Mutational analysis of a nanobody designed against VapC45

The target is a VapC45 PIN-like domain-containing protein from Burkholderiaceae.

Target sequence: MHALYLKHRPDVELVKCEWIHLLSTGSVDRDLLWKMLSTIGSADVVIHVRRKIGDFLPIEPAIAFIGEHIGKGQMLVSDRAFTNFVVVAHNGVAATWPQCLTRSRIDLLPRAPNATAI

Starting nanobody, numbered sequentially along the chain: QVQLQESGGGLVQAGGSLRLSCAASGSIDGIVMMGWYRQAPGKLRELVAAIMSSGKAVYADSVKGRFTISRDNAKNTVYLQMNSLKAEDTAVYYCNALEFLDLKIPNYWGQGTQVTVSS

Folding the sequences together gives this model.
């Protein structure tokens, strides 16, 4: 009886997702990155640079950290349950996974609260 | 390719302790996280604890202070020390390893080990 894998969801291949440029005029597009990180669904995130460095940061400091580390290695950003991800390549493109959202869908997400309050 | 071998489940009385082990083998250089998820009948699989290659750990709120995850880096083996066990900890516990390789996130699961906590 093969009931052991009652819920195997087909994985979306990360390489087939839309990879979105984070840099605008040499610096990270903070609102775009905020929207992408919000898809993780957590107030803070786990960040790995390459495969060995991991840290916990709230989303706003995480945006600064990611901006500082573009070009220094690929980054994996997730919730503490490792369910939802933002992956950042060394050249500054990023994708959401497994949501695999398009730029158009990300642009429709709510803006950072502080940016809209002023 | 990563294979995970779990051990250490079983039947235990409430208030008791168990220690789970999970050894990773194969092409393991890309592993960034190893951990434990659990699934009770009729429930979704949930994170219990995970340890990153940095040594930092995360825990589900329901197990903080009772469970401890640790890693033997030389053996690529993680341990889950489960203390003060409760009936609600009864579940199948799955070892998990997450890799990050060339913009791929391969995810590997053990076969599961039953933990049963009797009152």
């Amino acid at each position: 009886m093969h009931a052991l894998y009652l819920k195997h969801r087909p994985d979306v291949e990360l390489v087939k997702c839309e990879w979105i440029h984070l840099l605008s005029t040499g610096s990270v597009d903070r609102d775009l990155l905020w929207k992408m990180l919000s898809t993780i669904g957590s107030a803070d995130v786990v960040i790995h640079v390459r495969r060995k460095i991991g840290d916990f940061l709230p989303i706003e400091p995480a945006i600064a950290f990611i901006g500082e580390h573009i070009g220094k290695g690929q980054m994996l950003v997730s919730d503490r349950a490792f369910t939802n991800f933002v992956v950042v390549a060394h050249n500054g493109v990023a994708a959401t996974w497994p949501q695999c959202l398009t730029r158009s869908r990300i642009d429709l997400l709510p803006r950072a609260p502080n940016a809209t309050a002023i | 390719q990563v294979q995970l071998q779990e051990s250490g489940g079983g039947l235990v009385q409430a208030g008791g302790s168990l220690r789970l082990s999970c050894a990773a083998s194969g092409s393991i250089d890309g592993i960034v996280m190893m951990g434990w998820y659990r699934q009770a009948p009729g429930k979704l699989r949930e994170l219990v604890a995970a340890i990153m290659s940095s040594g930092k750990a995360v825990y589900a709120d329901s197990v903080k202070g009772r469970f401890t995850i640790s890693r033997d880096n030389a053996k690529n083996t993680v341990y889950l020390q489960m203390n003060s066990l409760k009936a609600e900890d009864t579940a199948v516990y799955y070892c998990n390893a997450l890799e990050f390789l060339d913009l791929k996130i391969p995810n590997y699961w053990g076969q599961g080990t039953q933990v049963t906590v009797s009152s």

All structures and binding outcomes described here are computational predictions, and none has been measured.

Trial 1. The Asp29→Asn mutation is predicted to reduce binding relative to the template, the best design so far and here the starting nanobody. Asp29, in CDR1, hydrogen-bonds through its backbone to target Arg51, whereas the variant cannot be placed reliably. Asparagine retains that backbone, so the lost negative charge near the arginine may be what matters.

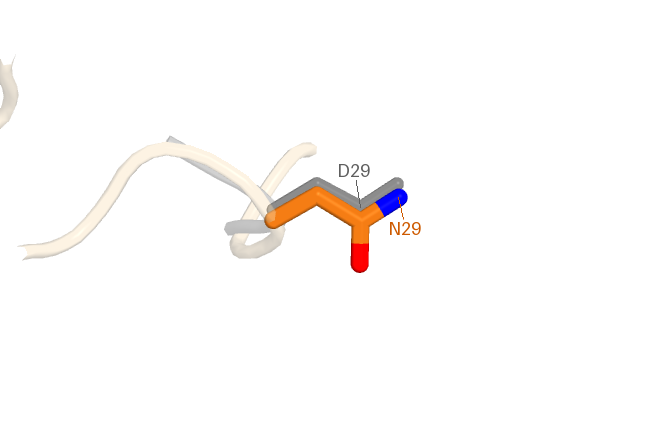
Close-up of Asp29→Asn, with the old side chain gray and the new one orange; target residues, blue in these views, are too distant to appear here. Here and below, any dashes link polar atoms that lie close in one sampled model; only those that persist from model to model count as bonds in the text.

Trial 2. The predicted outcome of Val58→Met/Ile105→Met is a loss of binding. In the template, Val58 of CDR2 rests against target Phe56 and Arg80, and Ile105 of CDR3 against target Leu14, Leu76, Phe85 and Trp97. No dependable complex emerges. Flexible methionines may fit less snugly than branched side chains, though either mutation could be responsible.

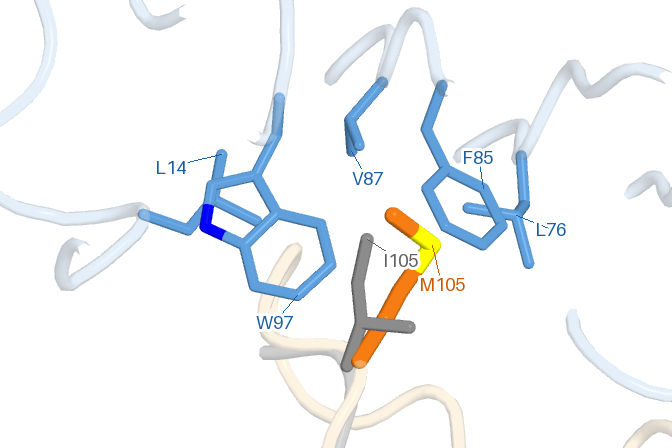
Ile105→Met, superimposed on the template's pose, with target Leu14, Leu76, Phe85 and Trp97.

Trial 3. Against the template, Phe100→Ala/Leu101→Met is expected to bind worse. Within CDR3, Phe100 lies against target Gln74, Met75, Leu76 and Val87, while Leu101 only grazes target Arg51 and Gln74. The variant's placement is uncertain. Removing the ring from a largely nonpolar patch is the likelier cause, although it is not tested alone.

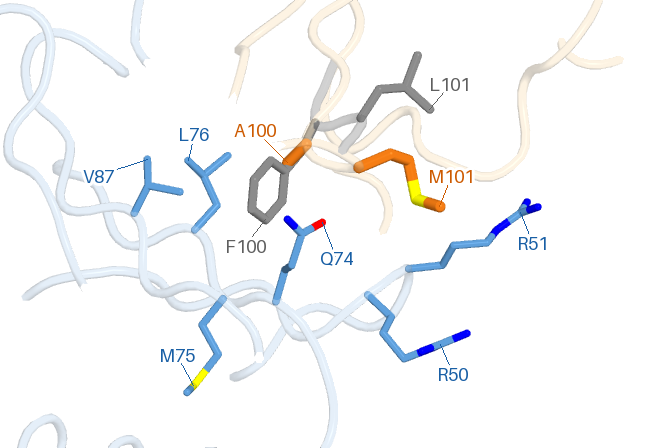
Phe100→Ala/Leu101→Met beside target Arg51, Gln74, Met75, Leu76 and Val87.

Trial 4. With Phe100→Lys/Ile105→Met, predicted binding goes down. Both original residues make hydrophobic contacts, including with target Leu76, and the variant finds no convincing orientation. Lysine would bring a positive charge to this patch, close to target Arg51, but its effect cannot be separated from that of the methionine.

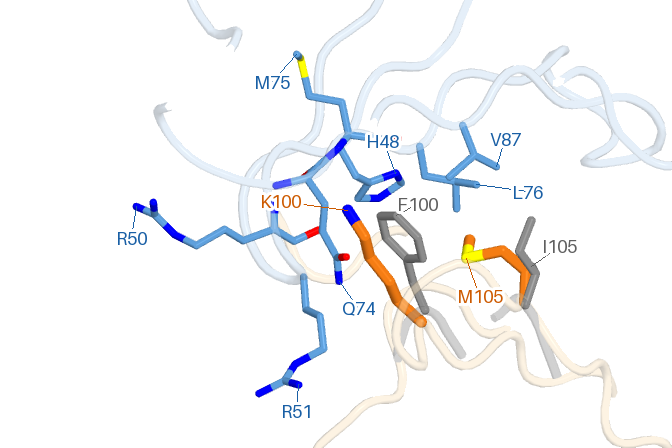
Phe100→Lys/Ile105→Met, overlaid on the template's pose, near target Arg51, Gln74, Leu76 and Val87.

Trial 5. The modelled effect of Phe100→Tyr is to weaken binding. Tyrosine preserves the ring that meets target Gln74, Met75, Leu76 and Val87, yet the complex is no longer predicted with confidence. The added hydroxyl may be difficult to accommodate in this particular template.

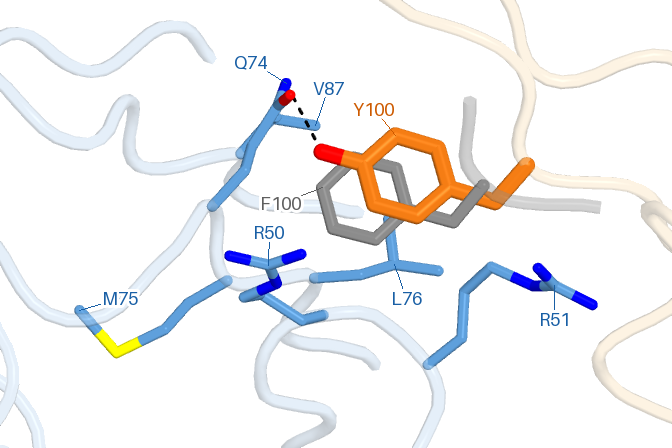
Phe100→Tyr with target Gln74, Met75, Leu76 and Val87.

Trial 6. For Ser54→Asp/Phe100→Tyr, the computed outcome is poorer engagement of the target. Ser54, in CDR2, lightly brushes target Lys52 and Gly54, so an aspartate might complement the lysine. The binding mode is again unresolved, however. The aspartate does not rescue the tyrosine, and its own contribution is unknown.

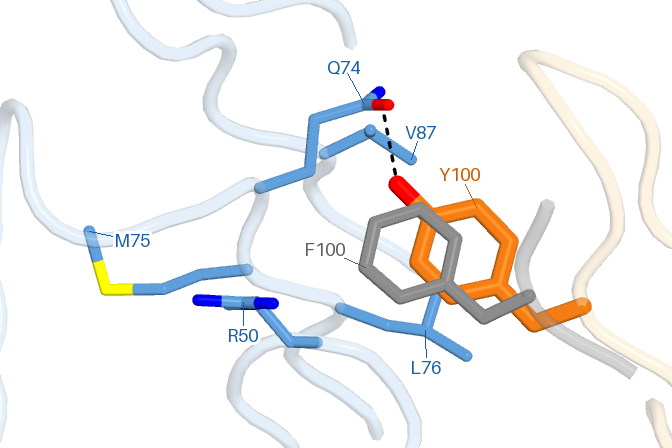
The Phe100→Tyr mutation of this pair, next to target Gln74, Met75, Leu76 and Val87.

Trial 7. Compared with the template, Leu101→Tyr is predicted to bind better. Leucine skims target Arg51 and Gln74, and tyrosine skims only Gln74, so the local contacts do not explain the gain. Elsewhere, binder Ser54 acquires a hydrogen bond to the backbone of target Gly54, suggesting an indirect effect on how the loops sit. This variant becomes the template.

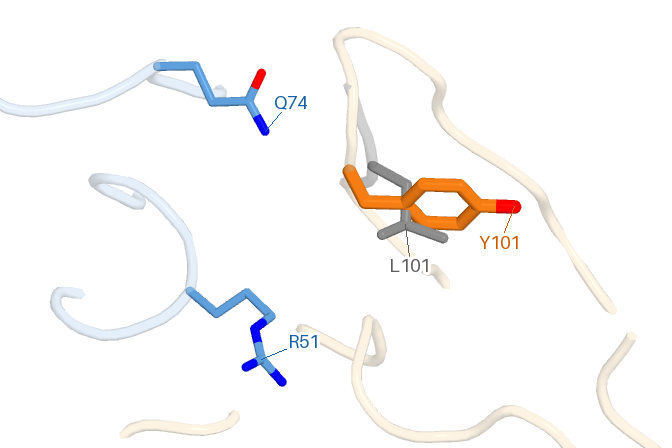
Leu101→Tyr beside target Arg51 and Gln74.

Trial 8. When Gly30→Ser/Ser53→Gly is introduced, predicted binding falls. Gly30 of CDR1 has a marginal contact with target Arg51, and serine makes no persistent contact in its place. In CDR2, Ser53 hydrogen-bonds to the backbone of the same arginine, which glycine only approaches. Losing this hydroxyl is a plausible explanation, though the mutations are not separated.

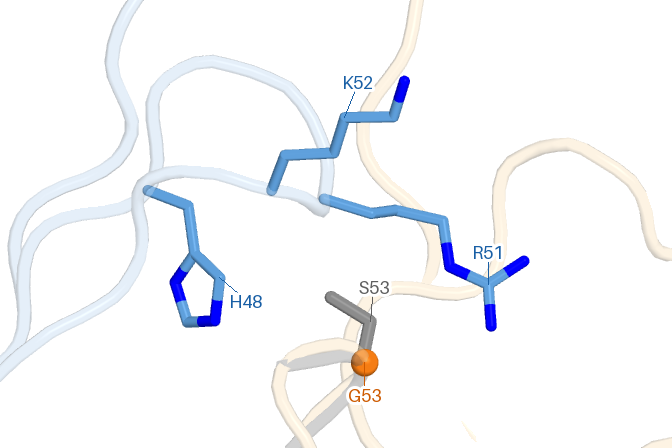
Ser53→Gly with target His48, Arg51 and Lys52.

Trial 9. Asp102→Glu/Leu103→Asn is predicted to reduce binding greatly. In CDR3, Asp102 hardly reaches target Gln74, but Leu103 contacts target Trp19, Gln74 and Ala89 and forms a backbone hydrogen bond to Gln74. The variant cannot be positioned with confidence. A short polar amide is probably a poor substitute for leucine against tryptophan, although the glutamate may contribute.

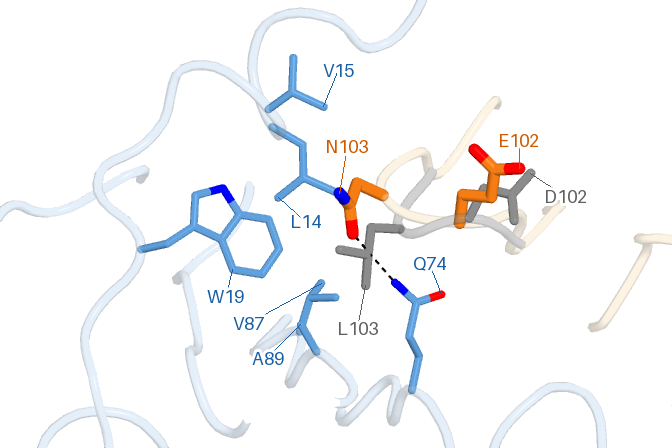
Asp102→Glu/Leu103→Asn near target Trp19, Gln74 and Ala89.

Trial 10. The expected result of Val32→Pro/Ser53→Arg is a large loss of binding. Val32, in CDR1, sits against target His48 and Arg51, and no reliable arrangement is found for the variant. Proline could distort the loop, while arginine would replace the hydroxyl that bonds to target Arg51 with a bulky, like-charged group. Either might suffice.

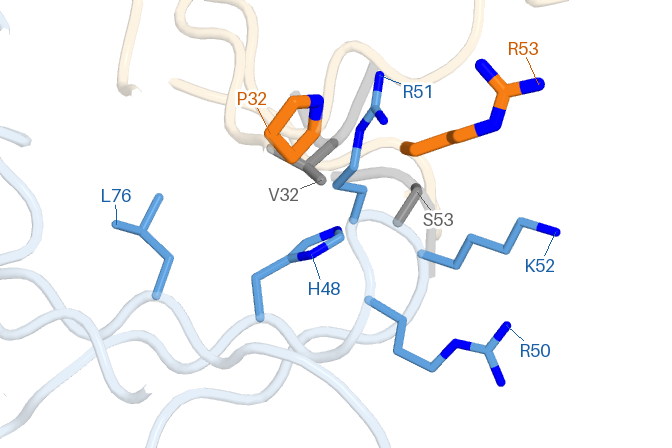
Val32→Pro/Ser53→Arg with target His48, Arg50, Arg51 and Lys52.

Trial 11. Relative to the template, Tyr101→Ile/Leu103→Pro binds far worse in the prediction. The pair removes the tyrosine gained in trial 7 and the leucine that contacts target Trp19, leaving the orientation uncertain. Proline also lacks a backbone NH and restricts loop geometry, which may disrupt the bond from position 103 to target Gln74.

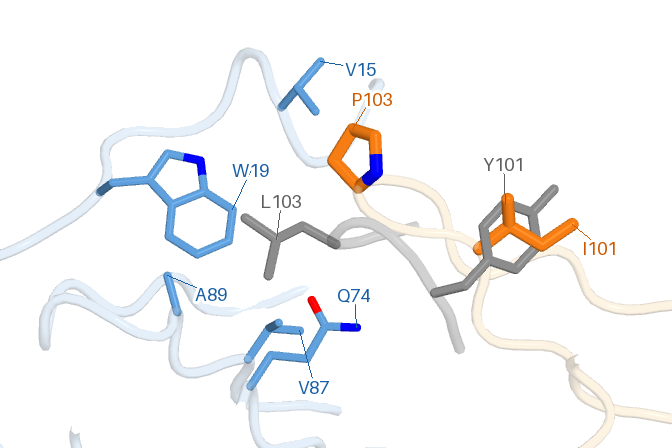
Tyr101→Ile/Leu103→Pro, placed on the template's pose, with target Val15, Trp19, Gln74 and Ala89.

Trial 12. With Val32→Leu alone, modelled binding drops sharply. Valine fits against target His48 and Arg51, whereas the leucine variant yields no trustworthy complex. Both are aliphatic, so hydrophobicity alone seems insufficient here. Leucine's differently branched shape may suit the site poorly, and it offers these polar neighbors no side-chain hydrogen bond.

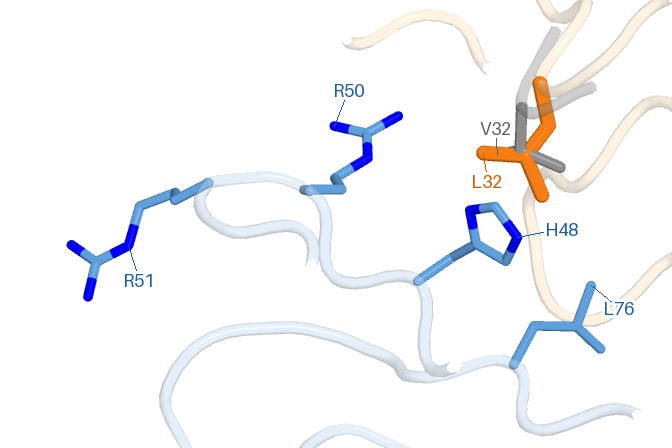
Val32→Leu near target His48, Arg51 and Leu76.

Trial 13. The predicted effect of Phe100→Tyr/Asn107→Arg is to improve binding. Tyr100 keeps the ring's contacts with target Gln74, Leu76 and Val87 but loses Met75. In CDR3, Asn107 has no lasting contact, whereas the longer arginine hydrogen-bonds to the backbone of target Phe82. The nanobody shifts, and target Arg80 now packs against binder Leu47, hydrogen-bonds to the backbone of binder Tyr59 and forms a salt bridge with binder Asp61. In exchange, binder Met52 leaves target Phe56 and Phe82, and binder Ser54 loses its bond to target Gly54. Since Phe100→Tyr alone was unfavorable in trial 5, Arg107, the inherited Tyr101 or the new orientation may account for the difference. Both mutations enter the template.

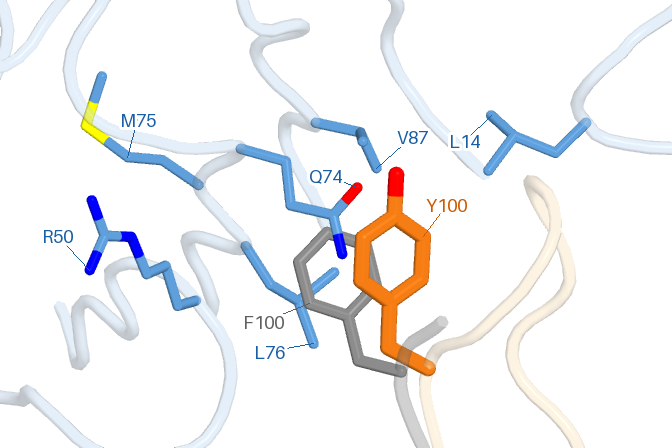
Phe100→Tyr among target Gln74, Met75, Leu76 and Val87.

Trial 14. For Asp102→Gly/Ile105→Met, the computed outcome is a large loss of binding. Neither residue at position 102 holds a steady contact. Met105 retains isoleucine's contacts with target Leu76, Phe85 and Trp97 but trades Leu14 for Val87. Further away, binder Asp29 and Val32 lose their backbone hydrogen bonds to target Arg51 and His48, respectively, and binder Leu47 leaves target Arg80. A more flexible CDR3 may seat the whole nanobody less well.

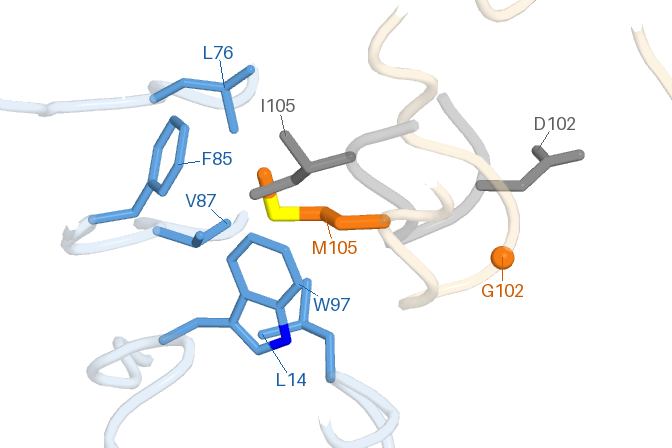
Asp102→Gly/Ile105→Met with target Leu14, Leu76, Phe85, Val87 and Trp97.

Trial 15. Versus the template, Pro106→Phe is expected to bind worse. This CDR3 proline makes no stable contact, and phenylalanine only grazes target Pro10. The nanobody reorients, restoring contacts of binder Met52 with target Phe56 and Phe82 and of binder Leu103 with target Gln74. However, binder Leu47, Tyr59 and Asp61 all release target Arg80. Proline may therefore serve by holding the loop in shape.

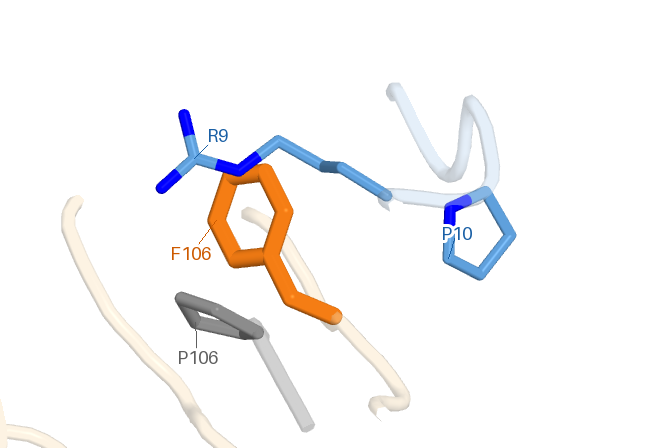
Pro106→Phe beside target Arg9 and Pro10.

Trial 16. If Ile105→Gly is made, predicted binding falls steeply. Glycine removes the entire side chain that meets target Leu14, Leu76, Phe85 and Trp97, and no credible placement remains. This single mutation shows the importance of the position in the model, probably for both hydrophobic packing and loop rigidity.

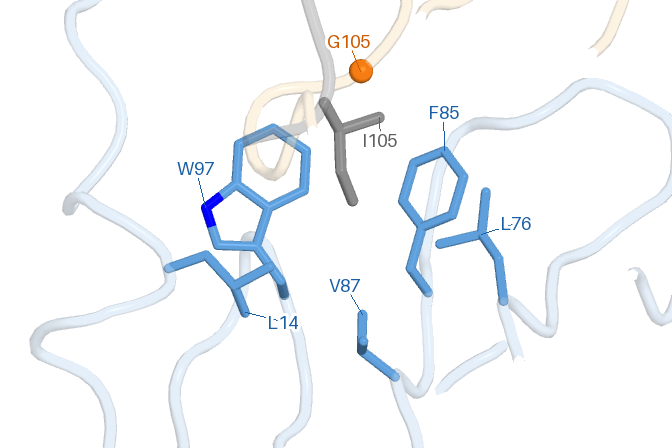
Ile105→Gly, superimposed on the template's pose, with target Leu14, Leu76, Phe85 and Trp97.

Trial 17. Val32→Tyr/Lys56→Leu is predicted to improve binding greatly. Like valine, Tyr32 contacts target His48 and Arg51, but it also reaches target Leu76, and a tyrosine hydrogen bond to His48 replaces valine's backbone bond. A flat ring with a polar tip may suit this mixed surface better than leucine did. In CDR2, Leu56 gives up lysine's salt bridge to target Asp55 and simply rests against that residue. Binder Met52 and Val58 gain contact with target Phe82, and binder Ser54 hydrogen-bonds to target His48. Meanwhile, binder Tyr100 loses target Val87, and binder Ile105 loses target Leu14 and Leu76. The benefit cannot be assigned to either mutation alone, and both are carried forward.

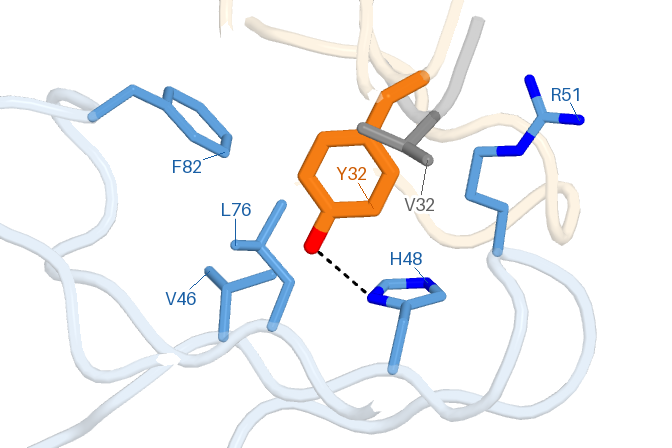
Val32→Tyr with target Val46, His48, Arg51, Leu76 and Phe82.

Trial 18. The modelled outcome of Val58→Trp/Ile105→Gly is a severe loss of binding. Val58 now lies against target Phe56, Arg80 and Phe82, and Ile105 against target Phe85 and Trp97. The variant has no well-defined position. Tryptophan might crowd the valine's site, but the glycine was already very damaging alone and could explain the result.

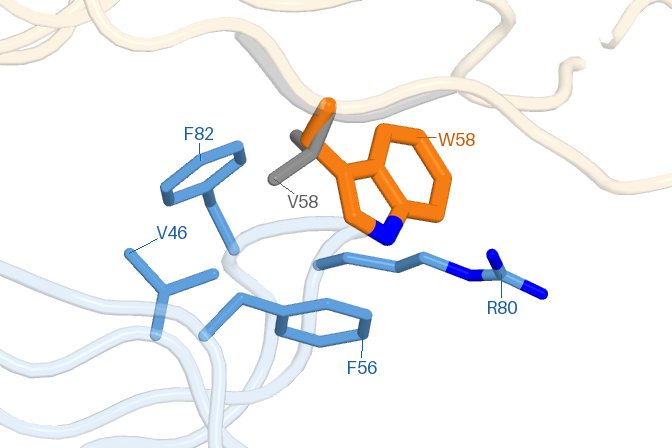
Val58→Trp, overlaid on the template's pose, among target Val46, Phe56, Arg80 and Phe82.

Trial 19. Against the template, Asp29→Glu/Leu103→Arg is predicted to bind worse. Glu29 loses aspartate's backbone hydrogen bond and only brushes target Arg51. Arg103 keeps leucine's contacts with target Val15 and Trp19 and adds Leu14. Binder Ser53, Ser54 and Tyr100 gain packing against target Arg51, His48 and Val87, respectively, but binder Tyr32 loses its hydrogen bond to target His48. The lost bonds, or the new charge on a nonpolar patch, may outweigh the added packing.

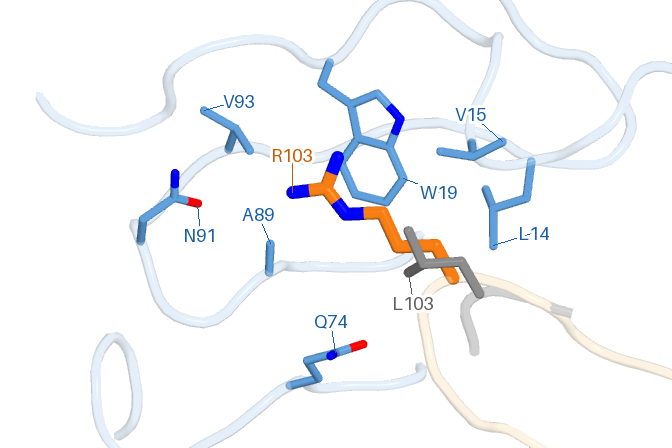
Leu103→Arg near target Leu14, Val15, Trp19 and Gln74.

The best design overall is that of trial 17, carrying Val32→Tyr/Lys56→Leu/Phe100→Tyr/Leu101→Tyr/Asn107→Arg. Its interface is modelled with confidence, and it is predicted to bind far better than the starting nanobody.

Final sequence: QVQLQESGGGLVQAGGSLRLSCAASGSIDGIYMMGWYRQAPGKLRELVAAIMSSGLAVYADSVKGRFTISRDNAKNTVYLQMNSLKAEDTAVYYCNALEYYDLKIPRYWGQGTQVTVSS

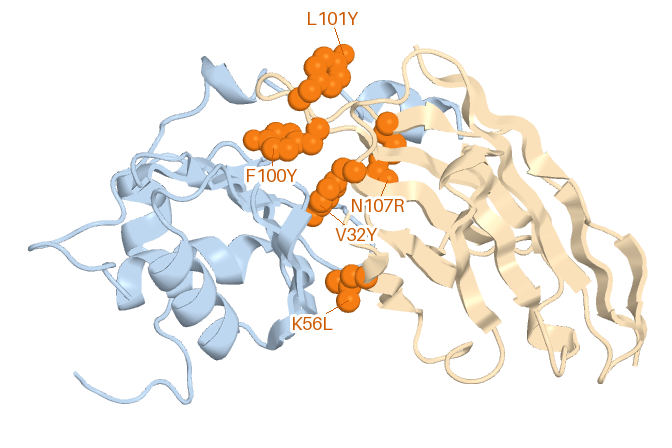
The whole final complex, with the target pale blue, the binder pale orange and the side chains that differ from the start as orange spheres.

For this target, the predictions favor nonpolar packing bordered by hydrogen bonds. Binder Met33, Ala50, Met52, Val58 and Leu98 surround target Phe82, while CDR3 supplies Ile105 against target Phe85 and Trp97, and Leu103 against target Val15 and Trp19. Tyrosines at binder positions 32 and 100, each adopted as part of a pair, combine packing on target Arg51 and Leu76 with hydrogen bonds to target His48 and Gln74, respectively. Tyrosine is also preferred at 101, despite little direct contact.

Among the polar contacts, the favored design keeps binder Asp29 and Ser53 at target Arg51, and binder Ser54 at target His48. Binder Tyr59 and Asp61 hold target Arg80, and binder Tyr37 and Arg107 reach the backbone of target Ala81 and Phe82. The salt bridge from position 56 appears dispensable. In the binder, the predictions argue most directly against glycine at 105, leucine at 32, asparagine at 29 and phenylalanine in place of Pro106. On the weaker evidence of paired mutations, they also discourage replacing Ser53, Val58 or Leu103, using methionine at 105, or removing the aromatic ring at 100.